# Fitting a nanobody to a nuclear transport factor 2 family protein

How does a binder cover a surface that mixes oily side chains, exposed backbone and charges of both signs? This site on a nuclear transport factor 2 family protein from Frankiaceae offers all of these along a helix and its neighbouring strands and loops. A nanobody must bury nonpolar surface without leaving polar groups stranded.

Target sequence: MAVFHSAATAAAGTGTDQLVHRLLAAVGGGNWDELSEILHPEFTITEPRSLPWGGVHIGIGSYITLMTAIVGMFDLDFRTEWLLRQGDRMILRATVTFTDRATGNNVAMPTVELFTISGGLLRASEVYFADTAALLALLPSAG

Starting nanobody: QVQLVESGGGLVQPGRSLRLSCAASGYLTPFLHFAWYRQAPGKQRELVASIDFRGRTDYADSVKGRFTISRDNGKNTVYLQMNSLKPEDTAVYYCNVKYSNYWGQGTQVTVSS

Folding the sequences together gives this model.
Amino acid sequence: MAVFHSAATAAAGTGTDQLVHRLLAAVGGGNWDELSEILHPEFTITEPRSLPWGGVHIGIGSYITLMTAIVGMFDLDFRTEWLLRQGDRMILRATVTFTDRATGNNVAMPTVELFTISGGLLRASEVYFADTAALLALLPSAG
Amino acid sequence: QVQLVESGGGLVQPGRSLRLSCAASGYLTPFLHFAWYRQAPGKQRELVASIDFRGRTDYADSVKGRFTISRDNGKNTVYLQMNSLKPEDTAVYYCNVKYSNYWGQGTQVTVSS
């Protein structure tokens, strides 16, 4: 089951160079069972703290639930622009379009994710959105 | 993760009502998009109704006007009110978090005279 659109480019390279592209393809396709081959069991993703789901999420199960919550709120279009690697670090630059499923209103923004590799698997991700205020403006006030 | 437990199924006569409950527990439940599916013997599982984190609902054509999905975030519970039940509504009803593999165990609804 596809859960978001991702225009992933087939990566040149071998071994761990493909982990980020494999992650995007697996999550976008809803292939959750593949994540244990991509993510460290203690994989940690940090989302911007100003967002309602912000903060630190630990473990593959928490990551799946986080992505499930986000794609339940927004239709995502995830366009990868480039990916750089140095040692056990990778930097993903993408443009993500968030479309509110209820209203159809959308915002697109540059994003950066900083990944760390450990033991041949993705160990951590820190997520940076260019404009968290614009993303918050898509969400209704609580309450 | 997320755990889902359905209740409220049973045997009823045509034209009667039932209310199904889905108790949700676990991570990020207020943000989740919930759905009810059903599966009759020998048939594919089909979407019945869904409700997003804001309470916006959607329904299969076959149940519009008869079924109502709702949620109570204070109780972490999703409901399916089923009115004017017909024999073709007979199925196992499953609670699900959309875009995920989180499913409840199912609850049997049988509509028979």
């Amino acid at each position: 089951m596809a859960v978001f659109h991702s225009a992933a480019t087939a990566a040149a390279g071998t071994g761990t160079d493909q982990l980020v592209h494999r992650l995007l393809a697996a999550v976008g396709g809803g292939n959750w069972d593949e994540l244990s081959e991509i993510l460290h069991p203690e994989f940690t993703i940090t989302e911007p703290r100003s967002l309602p789901w912000g903060g630190v999420h630990i473990g593959i199960g928490s990551y799946i639930t986080l992505m499930t919550a986000i794609v339940g709120m927004f239709d995502l279009d995830f366009r990868t622009e480039w990916l750089l690697r140095q040692g056990d670090r990778m930097i993903l630059r993408a443009t993500v379009t968030f479309t509110d499923r209820a209203t159809g209103n959308n915002v697109a923004m540059p994003t950066v994710e900083l990944f760390t590799i450990s033991g041949g698997l993705l160990r951590a991700s820190e997520v940076y959105f260019a404009d968290t205020a614009a993303l918050l403006a898509l969400l209704p006030s609580a309450g | 993760q997320v755990q889902l437990v359905e209740s409220g199924g049973g045997l009823v006569q045509p034209g009667r009502s039932l209310r199904l409950s889905c108790a949700a527990s676990g991570y990020l439940t207020p943000f989740l998009h919930f759905a009810w599916y059903r599966q009759a013997p020998g048939k594919q599982r089909e979407l019945v109704a869904s409700i997003d984190f804001r309470g916006r609902t959607d329904y299969a054509d076959s149940v519009k006007g008869r079924f109502t999905i709702s949620r109570d975030n204070g109780k972490n519970t999703v409901y399916l009110q089923m009115n004017s039940l017909k024999p073709e509504d007979t199925a196992v009803y499953y609670c699900n978090v959309k875009y995920s593999n989180y499913w409840g165990q199912g609850t049997q609804v049988t509509v028979s005279s």

All structures and outcomes here are computed predictions, and none comes from an experiment. Residues are numbered sequentially along each chain, without an antibody numbering scheme. Each round makes a mutation in the template, the best binder so far.

## 1. Tyr99Ile

What happens when a branched aliphatic side chain replaces this CDR3 tyrosine?

Tyr99Ile scores far below the starting template, which is retained. The binder's tyrosine rests against target Val3, Val71, Gly72 and Arg101, and hydrogen-bonds to that arginine. The mutant cannot be placed reliably on the target, so its contacts are unknown. Isoleucine may lack the reach and flat face this patch needs.

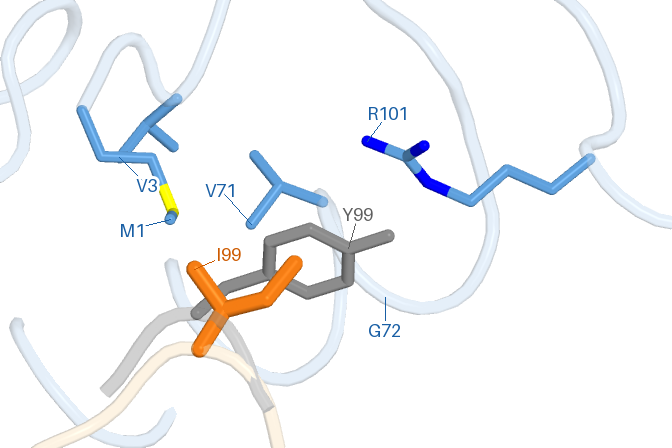
Tyr99Ile, with the old side chain in gray, the new one in orange and target residues including Val3, Val71, Gly72 and Arg101 in blue. The close-ups each come from a single predicted structure, whose polar contacts are dashed; the description keeps to bonds found in a majority of the models.

## 2. Thr29Val

Does exchanging a hydroxyl for a methyl in CDR1 matter?

Thr29Val scores above the template and takes its place. Neither residue makes a lasting contact with the target. Elsewhere, the salt bridge to target Asp100 passes from binder Arg54 to Arg56, and Arg54 gains a hydrogen bond to the backbone of target Pro140. An indirect effect on loop shape is possible, but the contacts do not establish a cause.

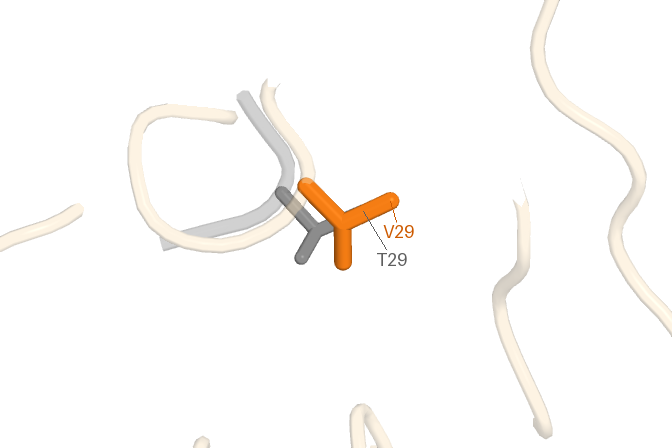
Thr29Val, with no target residue near enough to be drawn.

## 3. Phe31Leu

How does leucine compare with a phenyl ring in CDR1?

Phe31Leu scores above the template and is carried forward with Thr29Val. Phenylalanine lies against target Pro52 and Met73; leucine keeps both and adds target Trp53, while binder Ser100 eases away from target Thr68. The smaller, more flexible side chain probably fits this nonpolar cluster more comfortably.

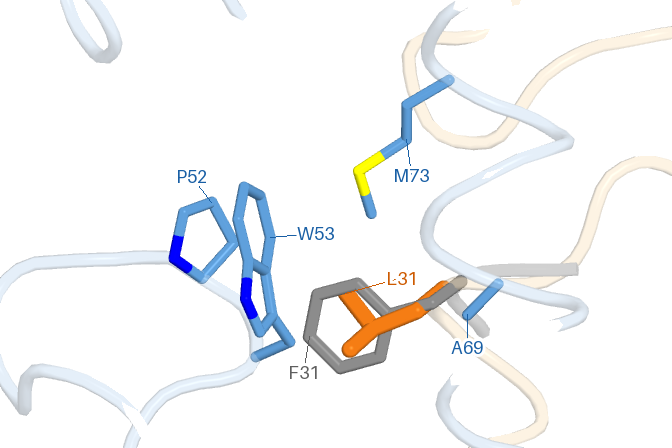
Phe31Leu beside target Pro52, Trp53, Ala69 and Met73.

## 4. Ser100Trp

What follows when a CDR3 serine becomes tryptophan?

Ser100Trp scores far below the template and is dropped. Serine only grazes target Thr68, whereas tryptophan presses against it. However, binder Leu28 loses target His57, binder Arg54 loses its hydrogen bond to target Pro140, and the salt bridge to target Asp100 reverts from Arg56 to Arg54. Making room for the indole may shift the whole binder.

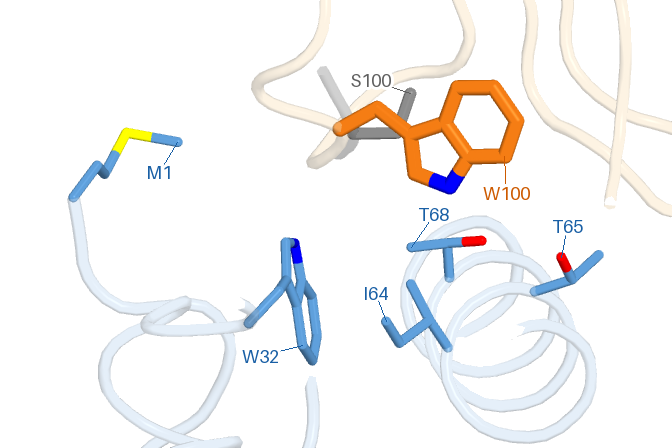
Ser100Trp near target Trp32, Ile64, Thr65 and Thr68.

## 5. Leu28Gly

What is the effect of removing the side chain at binder position 28?

With Leu28Gly, the design scores far below the template, so leucine stays. Leucine nestles among target His57, Thr65 and Leu66, while glycine only brushes Thr65. Binder Tyr27 also loses target Thr65, and binder Leu31 loses target Pro52 and Met73, although binder Leu32 and His33 gain helix contacts. Lost packing and a looser backbone could both unsettle CDR1.

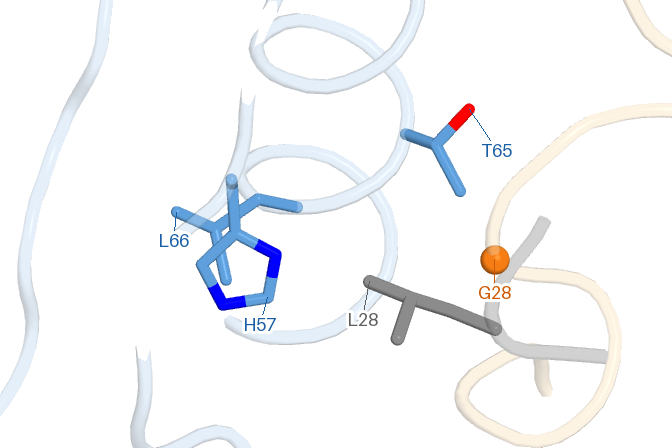
Leu28Gly facing target His57, Thr65 and Leu66.

## 6. Leu28Gln

How does glutamine fare at the same position?

Leu28Gln also scores far below the template and is discarded. Leucine's close fit with target His57, Thr65 and Leu66 gives way to glancing contacts with target Trp53, His57 and Thr65. Both CDR2 arginines lose interactions with target Pro140. Length alone seems insufficient: a polar amide is costly to bury and lacks leucine's shape.

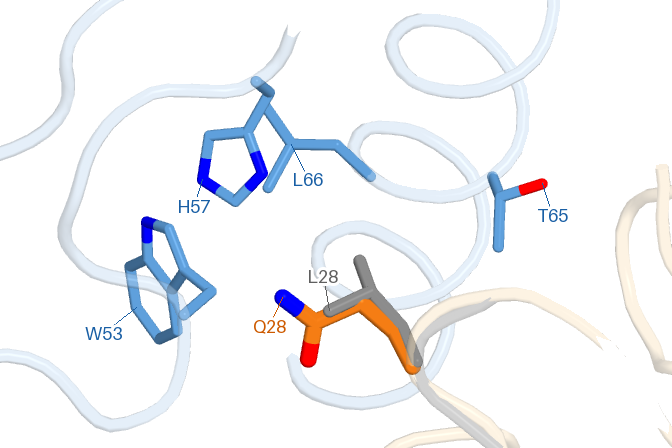
Leu28Gln with target Trp53, His57, Thr65 and Leu66.

## 7. Tyr99His

What does a smaller, more polar ring do at binder position 99?

Tyr99His scores below the template, which keeps its tyrosine. Histidine still meets target Val71 but gives up target Gly72 and Arg101, including the hydrogen bond. The imidazole appears too small to span from the helix to the arginine's loop.

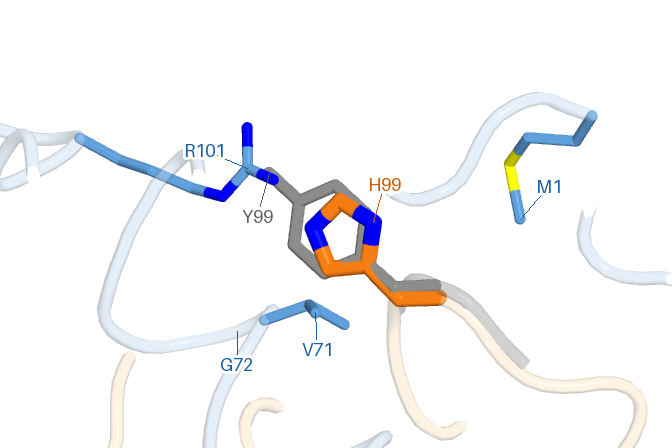
Tyr99His beside target Val71, Gly72 and Arg101.

## 8. Tyr102Pro

How does the design respond to proline at the end of CDR3?

Tyr102Pro scores far below the template and is not kept. The tyrosine hydrogen-bonds to target Thr65, whereas proline has no persistent partner. The backbone of binder Gln1 bonds to Thr65 instead, but binder Arg56 loses target Asp100 and Pro140. Both the missing tyrosine and proline's constrained backbone may contribute, and this round cannot separate them.

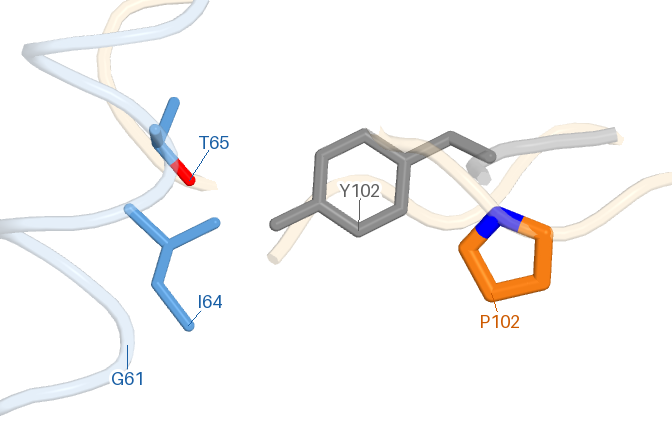
Tyr102Pro near target Gly61, Ile64 and Thr65.

## 9. Ser100Ala

What changes when binder Ser100 loses its hydroxyl?

Ser100Ala scores below the template, so serine remains. Alanine turns a faint contact with target Thr68 into a closer one, but binder His33 loses its hydrogen bond to the backbone of target Gly72. As with tryptophan, added contact at Thr68 brings no overall gain. A small, polar residue may best support the loop's arrangement.

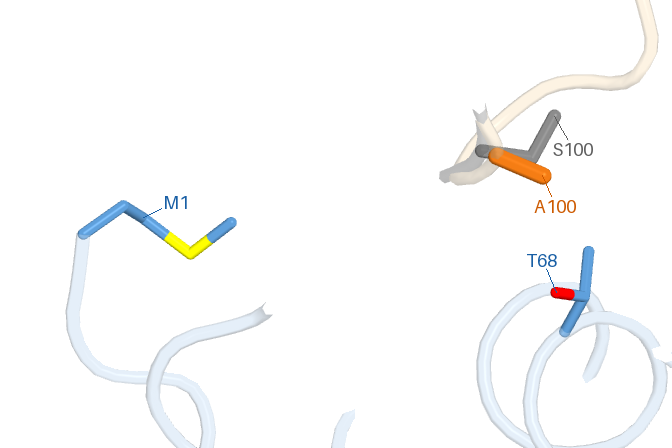
Ser100Ala with target Met1 and Thr68.

## 10. Leu32Thr

How does threonine compare with leucine at binder position 32?

The Leu32Thr design scores below the template and is set aside. Leucine leans on Thr65 and Ala69 of the target helix, while threonine only skims Thr65. Binder His33 moves its backbone-directed hydrogen bond from target Gly72 to Ala69, and binder Leu28 loses target His57. The shorter side chain may let CDR1 slip along the helix.

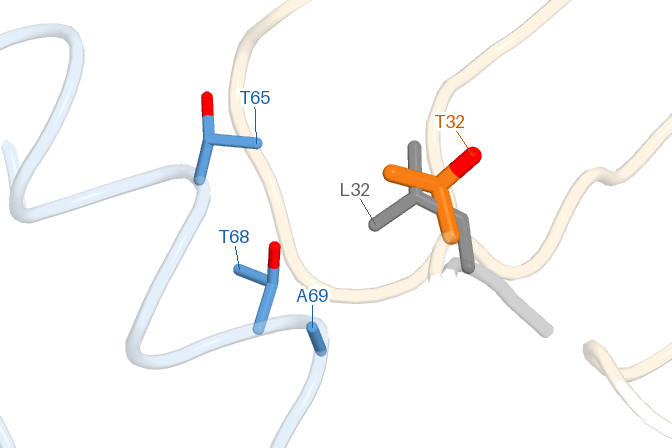
Leu32Thr facing target Thr65, Thr68 and Ala69.

## 11. Leu28Thr

What does the same exchange do at binder position 28?

Leu28Thr scores far below the template, leaving it unchanged. No dependable binding arrangement emerges to compare with leucine's contacts at target His57, Thr65 and Leu66. Together with glycine and glutamine, this suggests that the position needs both reach and nonpolar character.

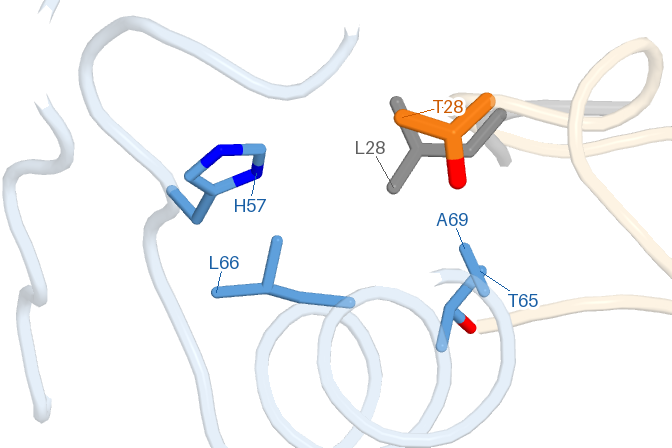
Leu28Thr near target His57, Thr65, Leu66 and Ala69.

## 12. His33Arg

What happens when a CDR1 histidine becomes a long, positive arginine?

His33Arg scores above the template and joins Thr29Val/Phe31Leu in the new one. Arginine preserves histidine's hydrogen bond to the backbone of target Gly72 and adds packing against target Gly72 and Arg101. This brings two positive charges close together. Arginines can stack despite their charge, and the extra contact plausibly outweighs the repulsion.

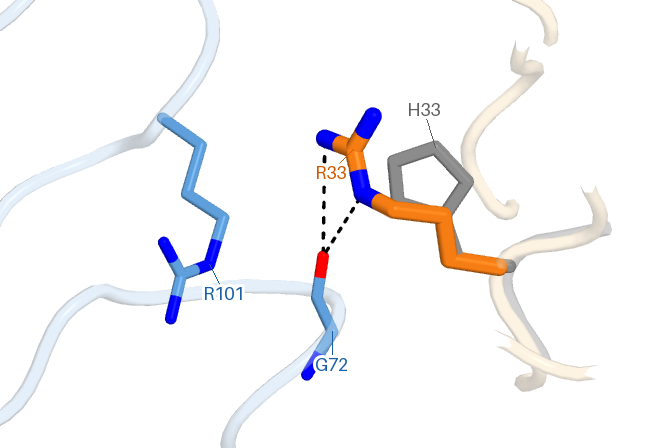
His33Arg beside target Gly72 and Arg101.

## 13. Arg56Tyr

What comes of trading a CDR2 charge for an aromatic ring?

Arg56Tyr scores about level with the template, which is retained. Arginine forms a salt bridge with target Asp100 and touches target Ala102 and Pro140; tyrosine instead lies against target Ala102, Thr103 and Ala142. Binder Arg54 takes over the salt bridge, which may cushion the loss, although binder Asp52 now sits near the like-charged Asp100.

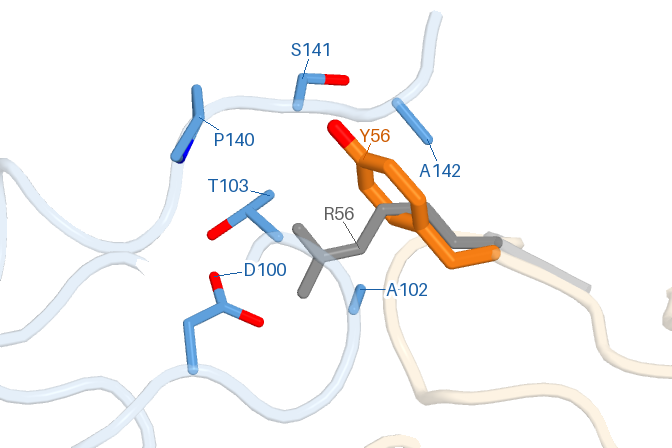
Arg56Tyr among target Asp100, Ala102, Thr103, Pro140 and Ala142.

## 14. Tyr99Trp

How does a larger ring system fare at binder position 99?

Tyr99Trp scores roughly even with the template and is not adopted. Tryptophan keeps contact with target Val71 and Arg101 but not Gly72, and hydrogen-bonds to the Val71 backbone instead of to Arg101. Like tyrosine, it spans helix and loop, which may explain the similar result.

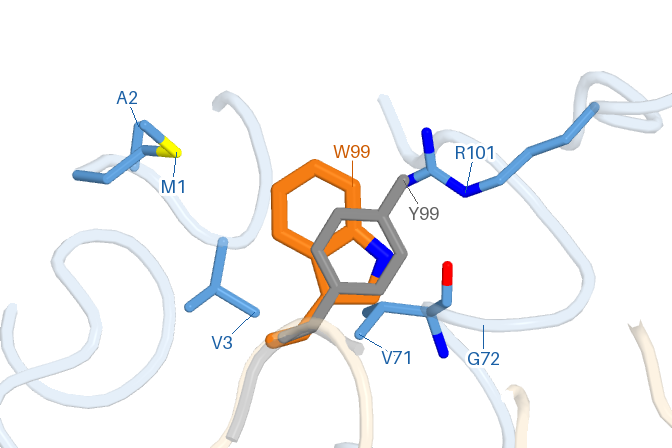
Tyr99Trp with target Val3, Val71, Gly72 and Arg101.

## 15. Arg54Glu

What does reversing the charge at binder position 54 do?

Arg54Glu scores far below the template, so arginine stays. Arginine runs along target Pro140, Ser141 and Ala142, while glutamate makes only slight contact with target Leu139 and Pro140. Binder Arg33 also loses its packing against target Arg101. Besides covering less of the target's tail, glutamate may be repelled by target Asp100, which Arg54 pairs with in several other designs.

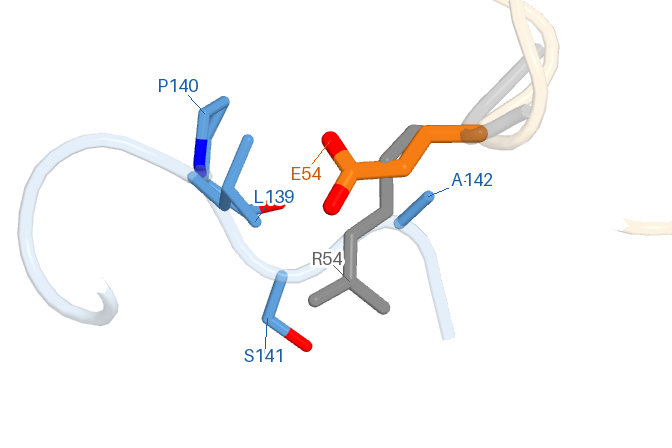
Arg54Glu alongside target Leu139, Pro140, Ser141 and Ala142.

## 16. Tyr99Asn

How does a small amide compare with binder Tyr99?

Tyr99Asn scores below the template and is dropped. Like histidine, asparagine holds on to target Val71 but loses Gly72 and Arg101. Binder Arg33 also loses its hydrogen bond to Gly72 and its packing against Arg101. Hydrogen-bonding ability apparently cannot replace the reach of a large ring.

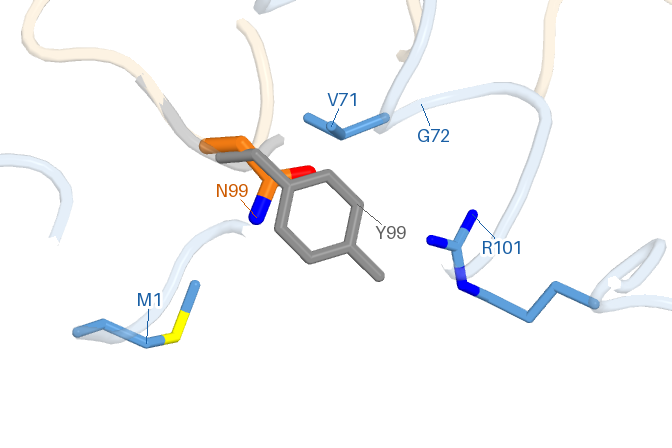
Tyr99Asn near target Val71, Gly72 and Arg101.

## 17. Tyr99Phe

How much does the hydroxyl of binder Tyr99 matter?

Tyr99Phe scores about the same as the template, which again stands. Phenylalanine covers the same target residues, Val71, Gly72 and Arg101, without the hydrogen bond to Arg101. Because only the hydroxyl is removed, this suggests that the ring supplies most of tyrosine's contribution.

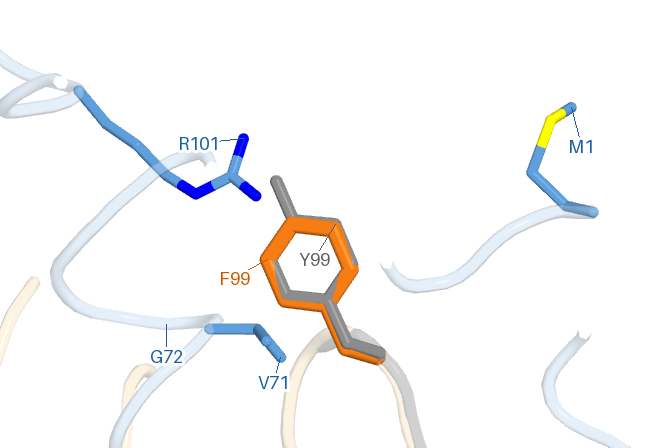
Tyr99Phe facing target Val71, Gly72 and Arg101.

## 18. Arg56Val

What happens with a short, nonpolar residue at binder position 56?

Arg56Val scores about on a par with the template and does not replace it. Valine retains target Ala102 but loses target Pro140 and the salt bridge to Asp100. Binder Arg54 again picks up that bridge, which may be why this position accepts such different side chains.

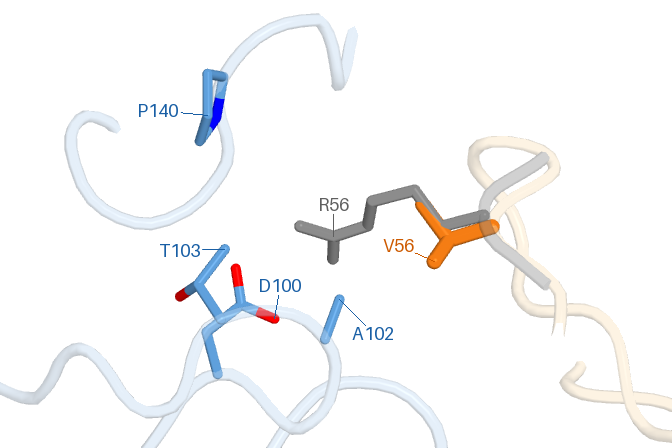
Arg56Val with target Asp100, Ala102, Thr103 and Pro140.

## The final design

The best design carries Thr29Val/Phe31Leu/His33Arg. It scores far above the starting nanobody, and its interface is predicted with confidence.

Final sequence: QVQLVESGGGLVQPGRSLRLSCAASGYLVPLLRFAWYRQAPGKQRELVASIDFRGRTDYADSVKGRFTISRDNGKNTVYLQMNSLKPEDTAVYYCNVKYSNYWGQGTQVTVSS

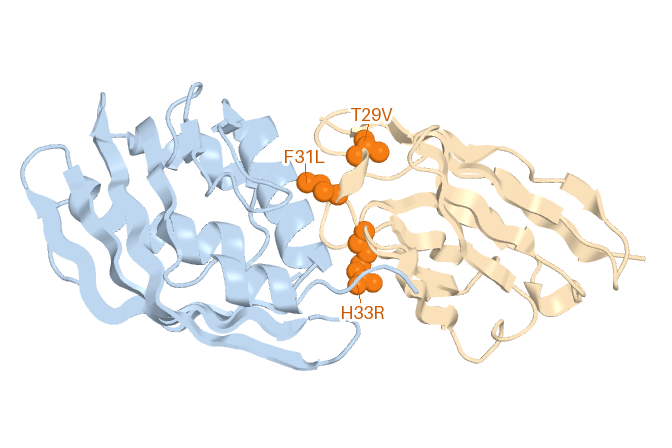
The whole final complex, with the target in pale blue, the binder in pale orange and the Thr29Val/Phe31Leu/His33Arg side chains as orange spheres.

## What this target wants from a binder

The predictions favor a nonpolar CDR1 face against the target helix and its neighbours. Binder Leu28 is central, reaching target His57, Thr65 and Leu66. Leucine is also preferred over phenylalanine at binder position 31 and over threonine at 32, while valine at 29 seems to help indirectly.

Around target Val71, Gly72 and Arg101, they favor arginine at binder position 33 and a large aromatic ring at 99, where tyrosine, phenylalanine and tryptophan perform similarly. They also favor keeping binder Arg54 along the target's tail, binder Tyr102 bonded to target Thr65, and serine at binder position 100. Binder position 56 is tolerant, at least while Arg54 is available to pair with target Asp100.

The changes predicted to hurt the binder are small or polar residues at 28, threonine at 32, a negative charge at 54, smaller side chains at 99, tryptophan or alanine at 100, and proline at 102.